# Antibody Fv design against Serratia acyl carrier protein

Target, acyl carrier protein from Serratia: MQDKINEILMSCLYCDKHAIAPDKNLFIDLLVDSLALAEIIFSTSECFGFEFTEDDIDMISTVKSLYRIVASKEISMQYIDQI

Starting Fv, numbered sequentially along each chain: VH: QVQLQESGPGLVKPSETLSLTCAVSGYSINDRSELGWIRQPPGKGLEWIGSIEGLEYTDYNPSLKSRVTISVDTSKNQFSLKLSSVTAADTAVYYCAGAEKLYKPLDNWGQGTLVTVSS VL: QSVLTQPPSVSAAPGQKVTISCSGSSSNIGLPFVSWYQQLPGTAPKLLIYDHSKRPSGIPDRFSGSKSGTSATLGITGLQTGDEADYYCGTWDNNNHEVFGGGTKLEIK

Folding the sequences together gives this model.
Amino acid sequence: MQDKINEILMSCLYCDKHAIAPDKNLFIDLLVDSLALAEIIFSTSECFGFEFTEDDIDMISTVKSLYRIVASKEISMQYIDQI
Amino acid sequence: QVQLQESGPGLVKPSETLSLTCAVSGYSINDRSELGWIRQPPGKGLEWIGSIEGLEYTDYNPSLKSRVTISVDTSKNQFSLKLSSVTAADTAVYYCAGAEKLYKPLDNWGQGTLVTVSS
Amino acid sequence: QSVLTQPPSVSAAPGQKVTISCSGSSSNIGLPFVSWYQQLPGTAPKLLIYDHSKRPSGIPDRFSGSKSGTSATLGITGLQTGDEADYYCGTWDNNNHEVFGGGTKLEIK
């Protein structure tokens, strides 16, 4: 789950894995703008098969917040969890 | 089964450092562990002190941040709290706690240990 | 500082139902992640509910959680004298700092 989210972030933000840490704020530290946020939301939704609610979007802040949102959906991560 | 147990001095003098250790059993602390410290002054509510995730990512309550250090000793399967420059306001029951699943609330709590700050 | 507001106390008779509310301040704070803890007298807090509505293994289904608008709610049905305790809500704020409500004392009368 975390590794796949980190791959999405690296792809959307053109950064390496060392820039991605649970305590990094997407907006302040990783400088996510509205376009990058839309890409992150879309790619995460496609990868894990759920849609973000308004409450979920309001909670997006740090990398860890994104992990928590995905974990709260209780989705099957068959291929990704095996990695 | 997972068990957490606090240990350390029950009495600390003002201006000194409060130091507690939490022994973890039932699993090995690793780079996917979330571990934290919470305190409760007598007759009052719960206050989060800080947490450590993945052995190195610490996060602290802003009101305590300048005085708090949380660290892990994986060889002993323990983690610790240090709170410097204590006053009577730091008298509380101190709990260690851990999350059994990553990014879930702390679901394993120690029994708590009272630390009194007094001369 | 607690940004979560709970009533200081609630009371009900054995066998009845109660709800305990947990409200954020001026902004949406952690409603998807709200947890509820029971603290029996002289004991450590025990997790009852996580992710606003989920029960850990071993928690009976008479404990329930929900969220609506800017608040979360713990529901307890079939009240027993052993449910007399303090109840805390908890979540993570926008900086991923853990925050707790002030606690609600449940009295069984």
């Amino acid at each position: 789950m975390q590794d796949k989210i980190n791959e999405i972030l690296m792809s959307c933000l053109y950064c390496d894995k060392h820039a991605i840490a649970p305590d990094k704020n997407l907006f302040i530290d990783l400088l996510v703008d509205s376009l990058a946020l839309a890409e992150i939301i879309f790619s995460t939704s496609e990868c894990f098969g759920f849609e973000f609610t308004e409450d979920d979007i309001d909670m997006i802040s740090t990398v860890k917040s994104l992990y928590r949102i995905v974990a709260s959906k209780e989705i099957s991560m068959q291929y990704i969890d095996q990695i | 089964q997972v068990q957490l147990q606090e240990s350390g001095p029950g009495l600390v003098k003002p201006s000194e450092t409060l130091s507690l250790t939490c022994a973890v059993s039932g699993y090995s602390i690793n780079d996917r562990s979330e571990l934290g410290w919470i305190r409760q002054p007598p007759g009052k509510g719960l206050e989060w002190i800080g947490s450590i995730e993945g052995l190195e990512y610490t996060d602290y309550n802003p009101s305590l941040k300048s005085r708090v250090t949380i660290s892990v000793d994986t060889s002993k399967n323990q983690f610790s709290l240090k709170l410097s420059s204590v006053t009577a306001a730091d008298t509380a029951v101190y709990y260690c706690a851990g999350a059994e699943k990553l990014y879930k609330p702390l679901d394993n709590w120690g029994q708590g240990t009272l630390v009194t700050v007094s001369s | 500082q607690s940004v979560l507001t709970q009533p200081p106390s609630v009371s009900a008779a054995p066998g009845q139902k109660v709800t305990i509310s947990c409200s954020g301040s001026s902004s949406n704070i952690g409603l998807p992640f709200v947890s509820w803890y029971q603290q029996l007298p002289g004991t450590a807090p025990k997790l009852l509910i996580y992710d606003h509505s989920k029960r850990p293994s071993g928690i009976p289904d008479r404990f329930s959680g929900s969220k609506s608008g800017t608040s979360a709610t713990l529901g307890i049905t079939g009240l027993q004298t052993g449910d007399e305790a303090d109840y805390y809500c908890g979540t993570w704020d926008n900086n991923n700092h853990e925050v707790f409500g002030g606690g609600t004392k449940l009295e069984i009368k």

All structures and effects described here were computed, and none was measured by experiment.

## Step 1: light I29L/W92Y

Our model suggested that light I29L/W92Y hindered recognition of the target relative to the starting design, which remained the current lead. Light W92 in CDR-L3 had rested against target R68, while light I29 in CDR-L1 only grazed target M59. The variant could not be placed reliably, so it was unclear whether the smaller ring or the altered branching was responsible.

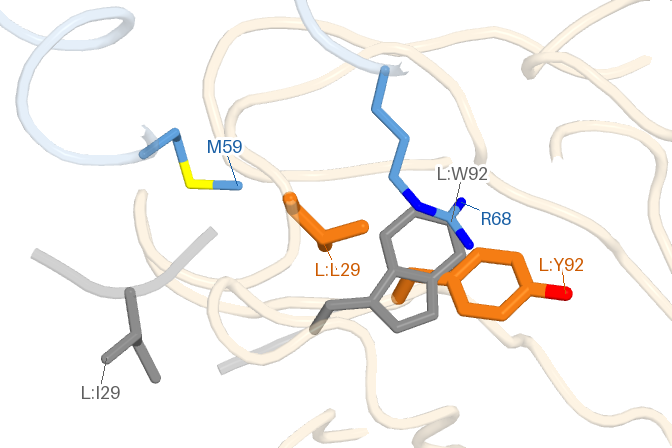
Light W92Y and I29L near target M59 and R68, with old side chains gray, new ones orange and target residues blue. In every panel, a dashed line is a polar contact in that particular model; the description keeps to bonds found in a majority of the models.

## Step 2: heavy E53L/K104L

Heavy E53L/K104L gave a predicted affinity gain and became the current lead. In CDR-H2, heavy 53 exchanged a salt bridge with target K64 for contact with target P22 and D23. In CDR-H3, heavy 104 lost its hydrogen bond to the target A71 backbone and only brushed target R68 and I80. As the Fv shifted, the heavy L102 backbone gained a hydrogen bond to target Q2, and heavy Y103 left target R68. Leucine plausibly suited the nonpolar proline ring, although neither mutation was tested alone.

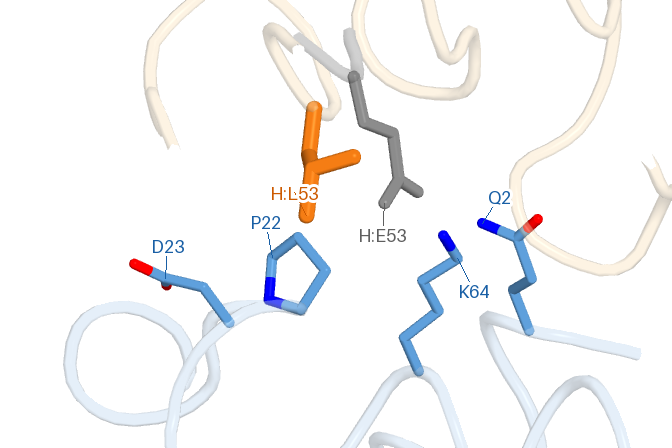
Heavy E53L with target Q2, P22, D23 and K64.

## Step 3: heavy Y57M, light F33R

In terms of predicted binding, heavy Y57M with light F33R was inferior to the current lead. Light F33 in CDR-L1 had lain across target M59, S65, R68 and I69. In a different binding orientation, the arginine kept target M59, formed a salt bridge with target D56 and hydrogen-bonded to target S72, but approached the like charge of target K73. Heavy 57 in CDR-H2 kept target P22 and traded target A21 for Y67. The new polar bonds apparently did not compensate for the lost aromatic packing.

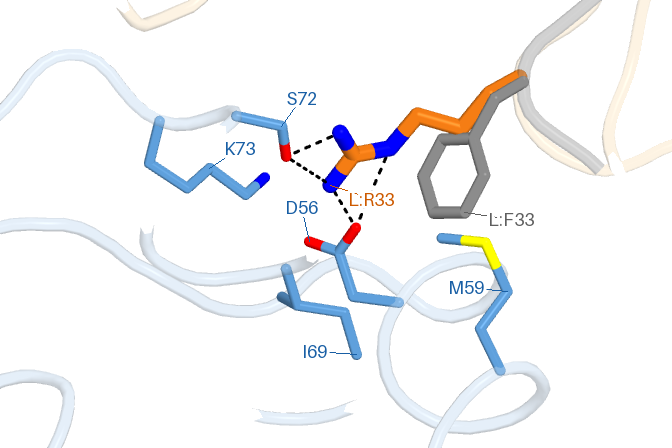
Light F33R with target D56, M59, I69, S72 and K73, the old binder superposed on the new pose.

## Step 4: heavy Y57W, light D51R

Put simply, heavy Y57W with light D51R was predicted to stick far less tightly than the current lead. Light D51 in CDR-L2 had formed a salt bridge with target R68, and heavy Y57 had covered target A21 and P22. No dependable complex emerged. Reversing the charge opposite an arginine was a likely liability, though the bulkier tryptophan may also have contributed.

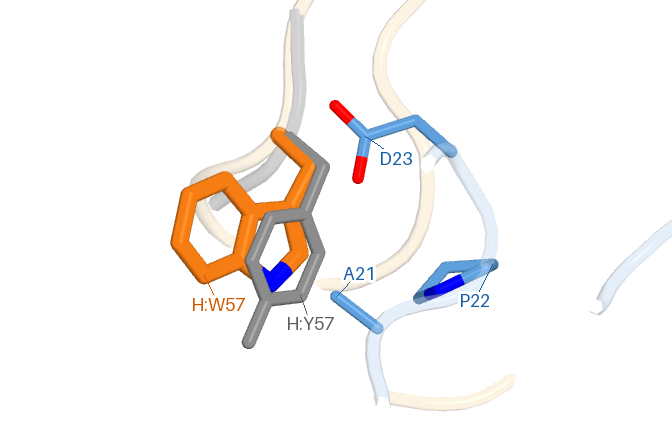
Heavy Y57W with target A21, P22 and D23, the variant superposed on the earlier design's pose.

## Step 5: heavy Y57G/D107G

By the model's reckoning, heavy Y57G/D107G was a weaker binder than the current lead. Glycine at heavy 57 gave up target A21 and P22, while heavy 107 in CDR-H3, previously without lasting contact, skimmed target M77. The Fv moved, pairing heavy K101 with target E74 and bringing heavy Y103 to target Q2 and K64. However, heavy L53 left target P22, and the salt bridges from heavy R32 to target D3 and heavy E34 to target K64 disappeared. The tyrosine may have helped anchor this side of the interface.

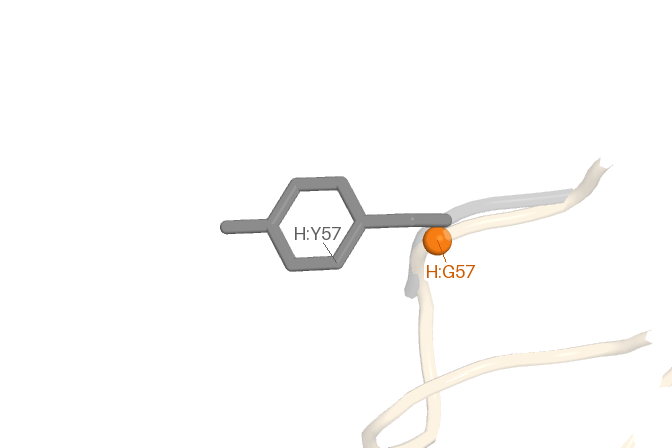
Heavy Y57G, the old binder superposed on the new pose, with no target residue near enough to draw.

## Step 6: heavy Y103I, light P32H

Our model suggested that heavy Y103I with light P32H impaired recognition relative to the current lead. Heavy Y103 had contacted target M1, Q2, Y67, A71 and I80 and hydrogen-bonded to the I80 backbone. Isoleucine, which lacks both ring and hydroxyl, reached only target M1, A71 and I83. In CDR-L1, the proline's packing against target M59 gave way to glancing histidine contacts with target M59 and S61. New contacts, including light F33 with target S72, seemingly could not offset these losses.

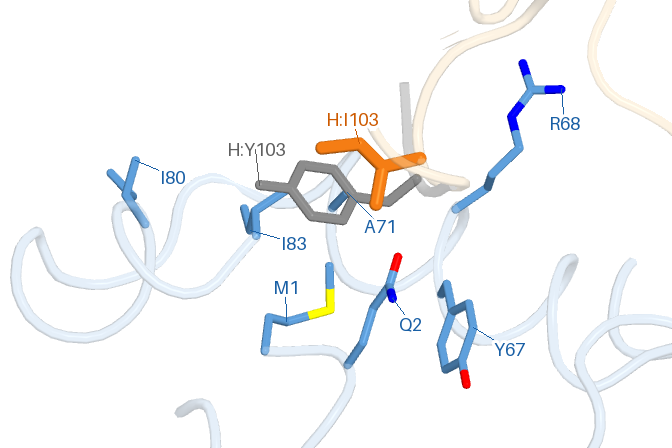
Heavy Y103I with target M1, Q2, Y67, R68, A71, I80 and I83.

## Step 7: heavy R32I/L53Y

Heavy R32I/L53Y produced a large predicted affinity loss against the current lead. Heavy R32 in CDR-H1 had formed a salt bridge with target D3, which isoleucine cannot do, and tyrosine added bulk where heavy L53 met target P22 and D23. The binding mode became too uncertain to separate these effects.

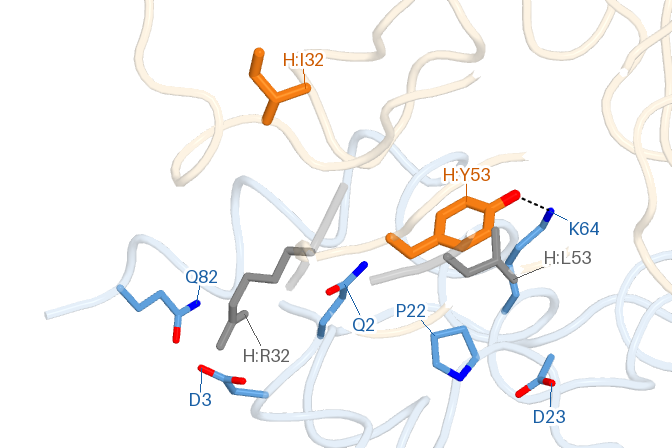
Heavy L53Y and R32I with target Q2, D3, P22, D23, K64 and Q82.

## Step 8: heavy L53I, light F33Q

For target binding, heavy L53I with light F33Q was predicted to be far inferior to the current lead, and no trustworthy complex was obtained. Glutamine put a polar amide where light F33 had covered target M59, S65, R68 and I69, probably a poor match for that partly hydrophobic patch. The β-branched isoleucine may also have fitted target P22 and D23 less well than leucine.

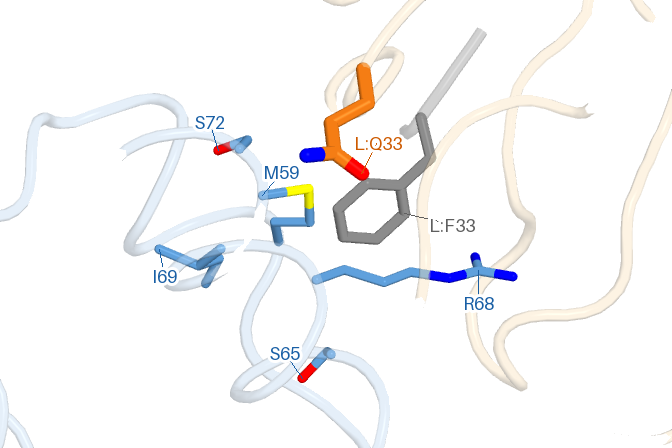
Light F33Q with target M59, S65, R68, I69 and S72.

## Step 9: light D51E/N96F

Light D51E/N96F was expected to make the Fv hold the target far less tightly than the current lead. Light N96 in CDR-L3 had hydrogen-bonded to target S61 and rested on target T62, and phenylalanine offered no equivalent polar group. Glutamate kept the charge that paired light 51 with target R68 but lengthened its reach. With the variant's position unresolved, either change could have been at fault.

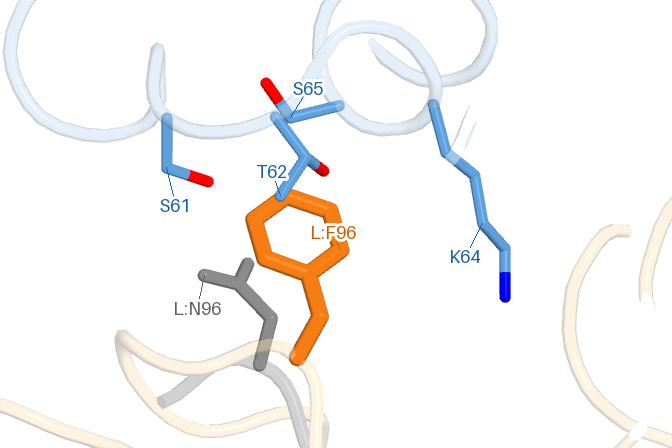
Light N96F with target S61, T62, K64 and S65, the variant superposed on the earlier design's pose.

## Step 10: heavy Y57K/L104W

By the model's reckoning, heavy Y57K/L104W bound far more weakly than the current lead and had no well-defined placement. Lysine replaced the flat ring over target A21 and P22 with a flexible, charged chain. Tryptophan added considerable bulk where heavy L104 had only brushed target R68 and I80. Both lost packing and crowding were possible causes.

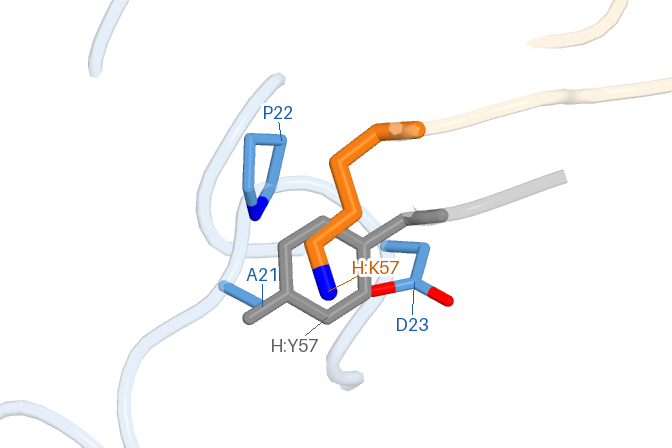
Heavy Y57K with target A21, P22 and D23.

## Step 11: heavy L104F, light K54R

Our model suggested that heavy L104F with light K54R recognized the target less well than the current lead. Light K54 in CDR-L2 had lain against target S72 and hydrogen-bonded to the S72 and E74 backbones, whereas arginine kept only the S72 bond. Heavy F104 merely grazed target R68. The Fv shifted, returning heavy Y103 to target R68 but separating heavy L102 from target Q2 and Y67. The larger side chains may have unsettled the fit.

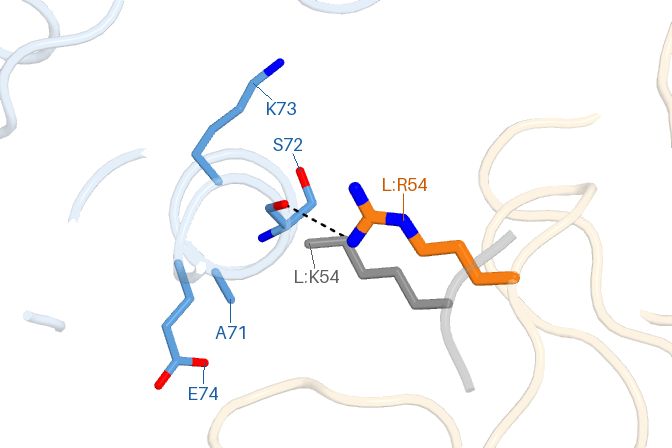
Light K54R with target A71, S72, K73 and E74.

## Step 12: heavy R32G/L104S

Heavy R32G/L104S led to a predicted drop in affinity from the current lead. Glycine removed the side chain that paired with target D3, and serine shortened one that had marginally reached target R68 and I80. The complex could not be modelled with confidence. As in step 7, losing the salt bridge was a plausible but unisolated cause.

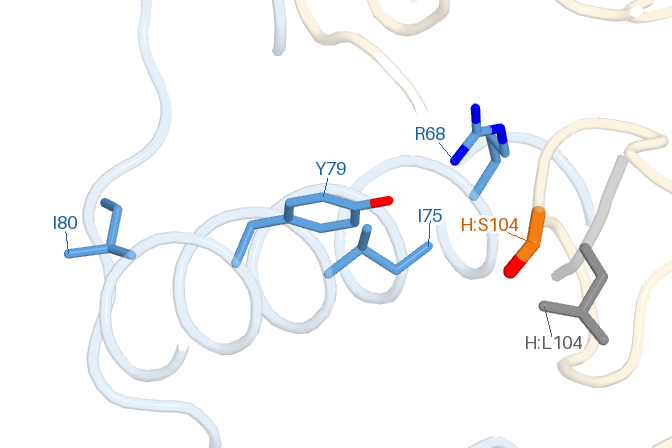
Heavy L104S with target R68, I75, Y79 and I80.

## Step 13: heavy P105R, light F33N

In predicted binding, heavy P105R with light F33N fell far below the current lead, and its orientation was undetermined. Heavy P105 in CDR-H3 had lightly touched target R68, so arginine risked charge repulsion and removed a backbone constraint. Asparagine, like glutamine earlier, probably could not replace the light F33 ring over target M59, S65, R68 and I69.

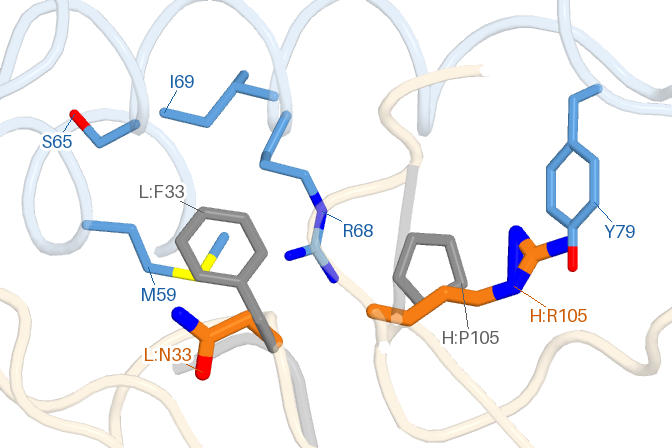
Light F33N and heavy P105R with target M59, S65, R68, I69 and Y79, the variant superposed on the earlier design's pose.

## Step 14: heavy L53Y, light W92D

Put simply, heavy L53Y with light W92D was predicted to stick less tightly than the current lead. Tyrosine preserved the contacts with target P22 and D23, but aspartate made no persistent contact where light W92 had touched target K64, S65 and R68. With a shift of the Fv, light F33 lost target I69 and heavy Y103 regained target R68. Aspartate may have been too short to reach the basic residues.

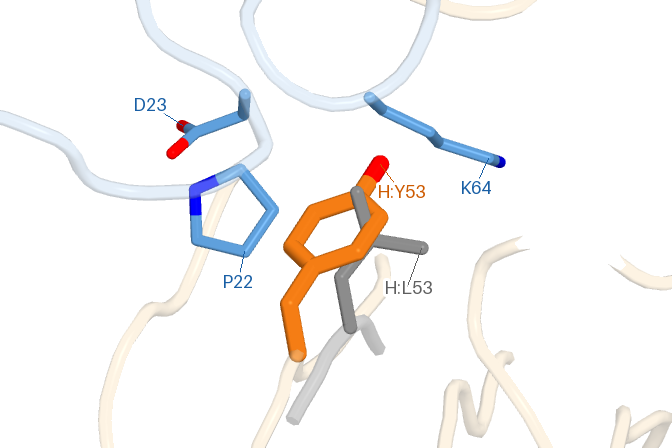
Heavy L53Y with target P22, D23 and K64.

## Step 15: heavy D107I, light W92E

By the model's reckoning, heavy D107I with light W92E was a stronger binder, and it became the current lead. Glutamate replaced the tryptophan's packing with salt bridges to target K64 and R68, suggesting that one more methylene than aspartate brought the charge within range. Light N94 gained contact with target S61, and light N96 with target K64 and the P22 backbone, while heavy L102 lost its hydrogen bond to target Q2. Heavy 107 had no stable contact before or after, so any contribution was probably indirect.

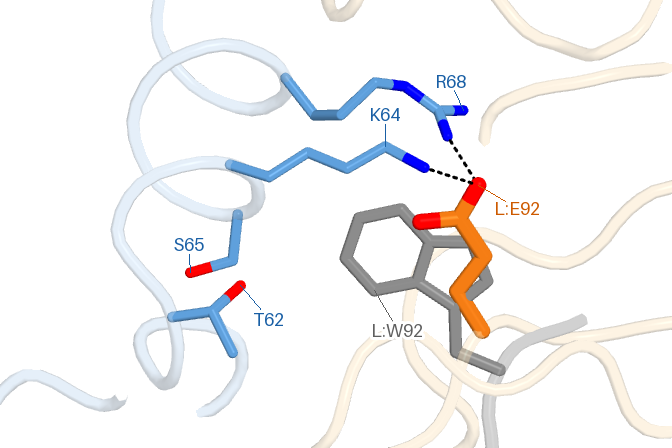
Light W92E with target T62, K64, S65 and R68.

## Step 16: heavy D59S, light I29S

Our model suggested that heavy D59S with light I29S enhanced recognition, and this variant became the current lead. Neither heavy 59 in CDR-H2 nor light 29 engaged the target consistently before or after mutation. Heavy L53 newly touched target K64, but the contacts did not otherwise explain the gain.

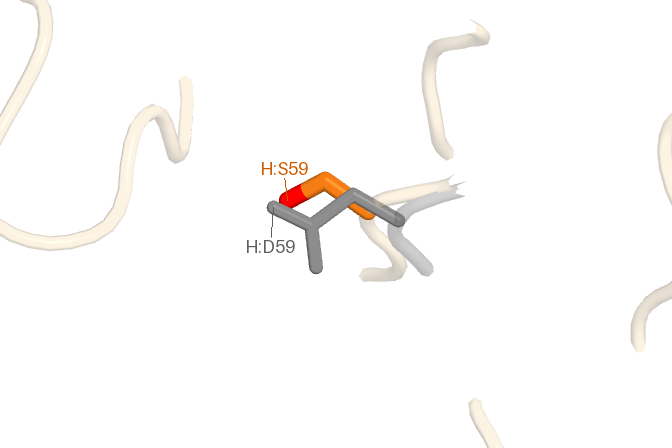
Heavy D59S, with no target residue near enough to draw.

## Step 17: heavy L53H/Y103T

Heavy L53H/Y103T gave a predicted affinity loss, leaving the current lead unchanged. Histidine kept target K64 but lost target P22 and D23. Threonine kept target Y67 and A71 but lost target M1 and Q2 and the backbone hydrogen bond to target R68. Heavy L102 moved from target P22 to K64, where light E92 lost its packing. Reduced coverage at both mutated sites probably accounted for the result.

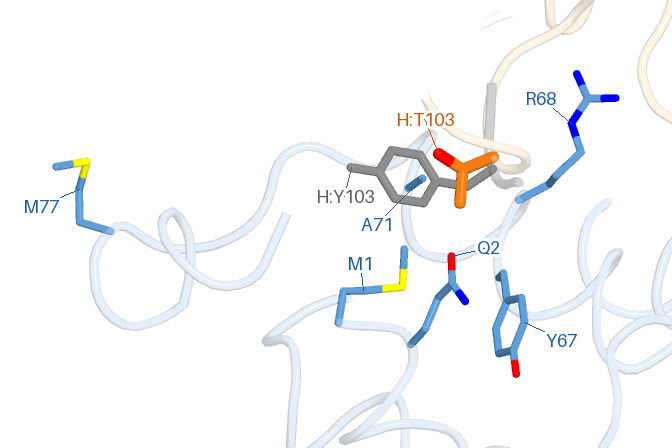
Heavy Y103T with target M1, Q2, Y67, R68, A71 and M77.

## Final design: heavy E53L/D59S/K104L/D107I, light I29S/W92E

The best design combined the mutations of steps 2, 15 and 16. It had a confidently modelled interface and was predicted to bind far better than the starting Fv.

Final sequence: VH: QVQLQESGPGLVKPSETLSLTCAVSGYSINDRSELGWIRQPPGKGLEWIGSILGLEYTSYNPSLKSRVTISVDTSKNQFSLKLSSVTAADTAVYYCAGAEKLYLPLINWGQGTLVTVSS VL: QSVLTQPPSVSAAPGQKVTISCSGSSSNSGLPFVSWYQQLPGTAPKLLIYDHSKRPSGIPDRFSGSKSGTSATLGITGLQTGDEADYYCGTEDNNNHEVFGGGTKLEIK

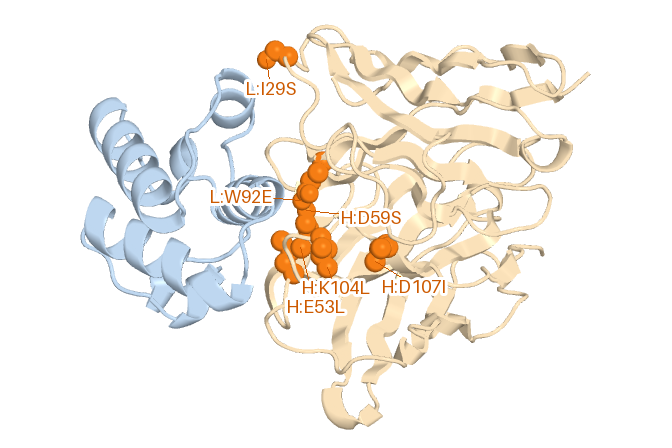
The final complex, with the target pale blue, the binder pale orange and side chains that differ from the start as orange spheres.

## What the predictions favored

The predictions favored acidic side chains facing target K64 and R68: heavy E34 for K64, light D51 for R68, and light E92, long enough to reach both. Basic residues suited the acidic periphery, with heavy R32 at target D3 and light K54 at target E74. Light N96 provided a small hydrogen-bonding group at target T62.

Nonpolar and aromatic side chains carried much of the remaining interface. Heavy L53, Y57 and L102 gathered around target P22, heavy Y103 spanned target M1, Q2, Y67 and A71, and light P32 and F33 covered target M59, with F33 extending to target I69.

Because mutations always came in pairs, individual preferences remained inferences. With that limit, the predictions argued against replacing heavy Y57, heavy Y103 or light F33, removing the heavy R32 charge, placing positive charge beside target R68, or enlarging heavy 53 or 104 to an aromatic ring.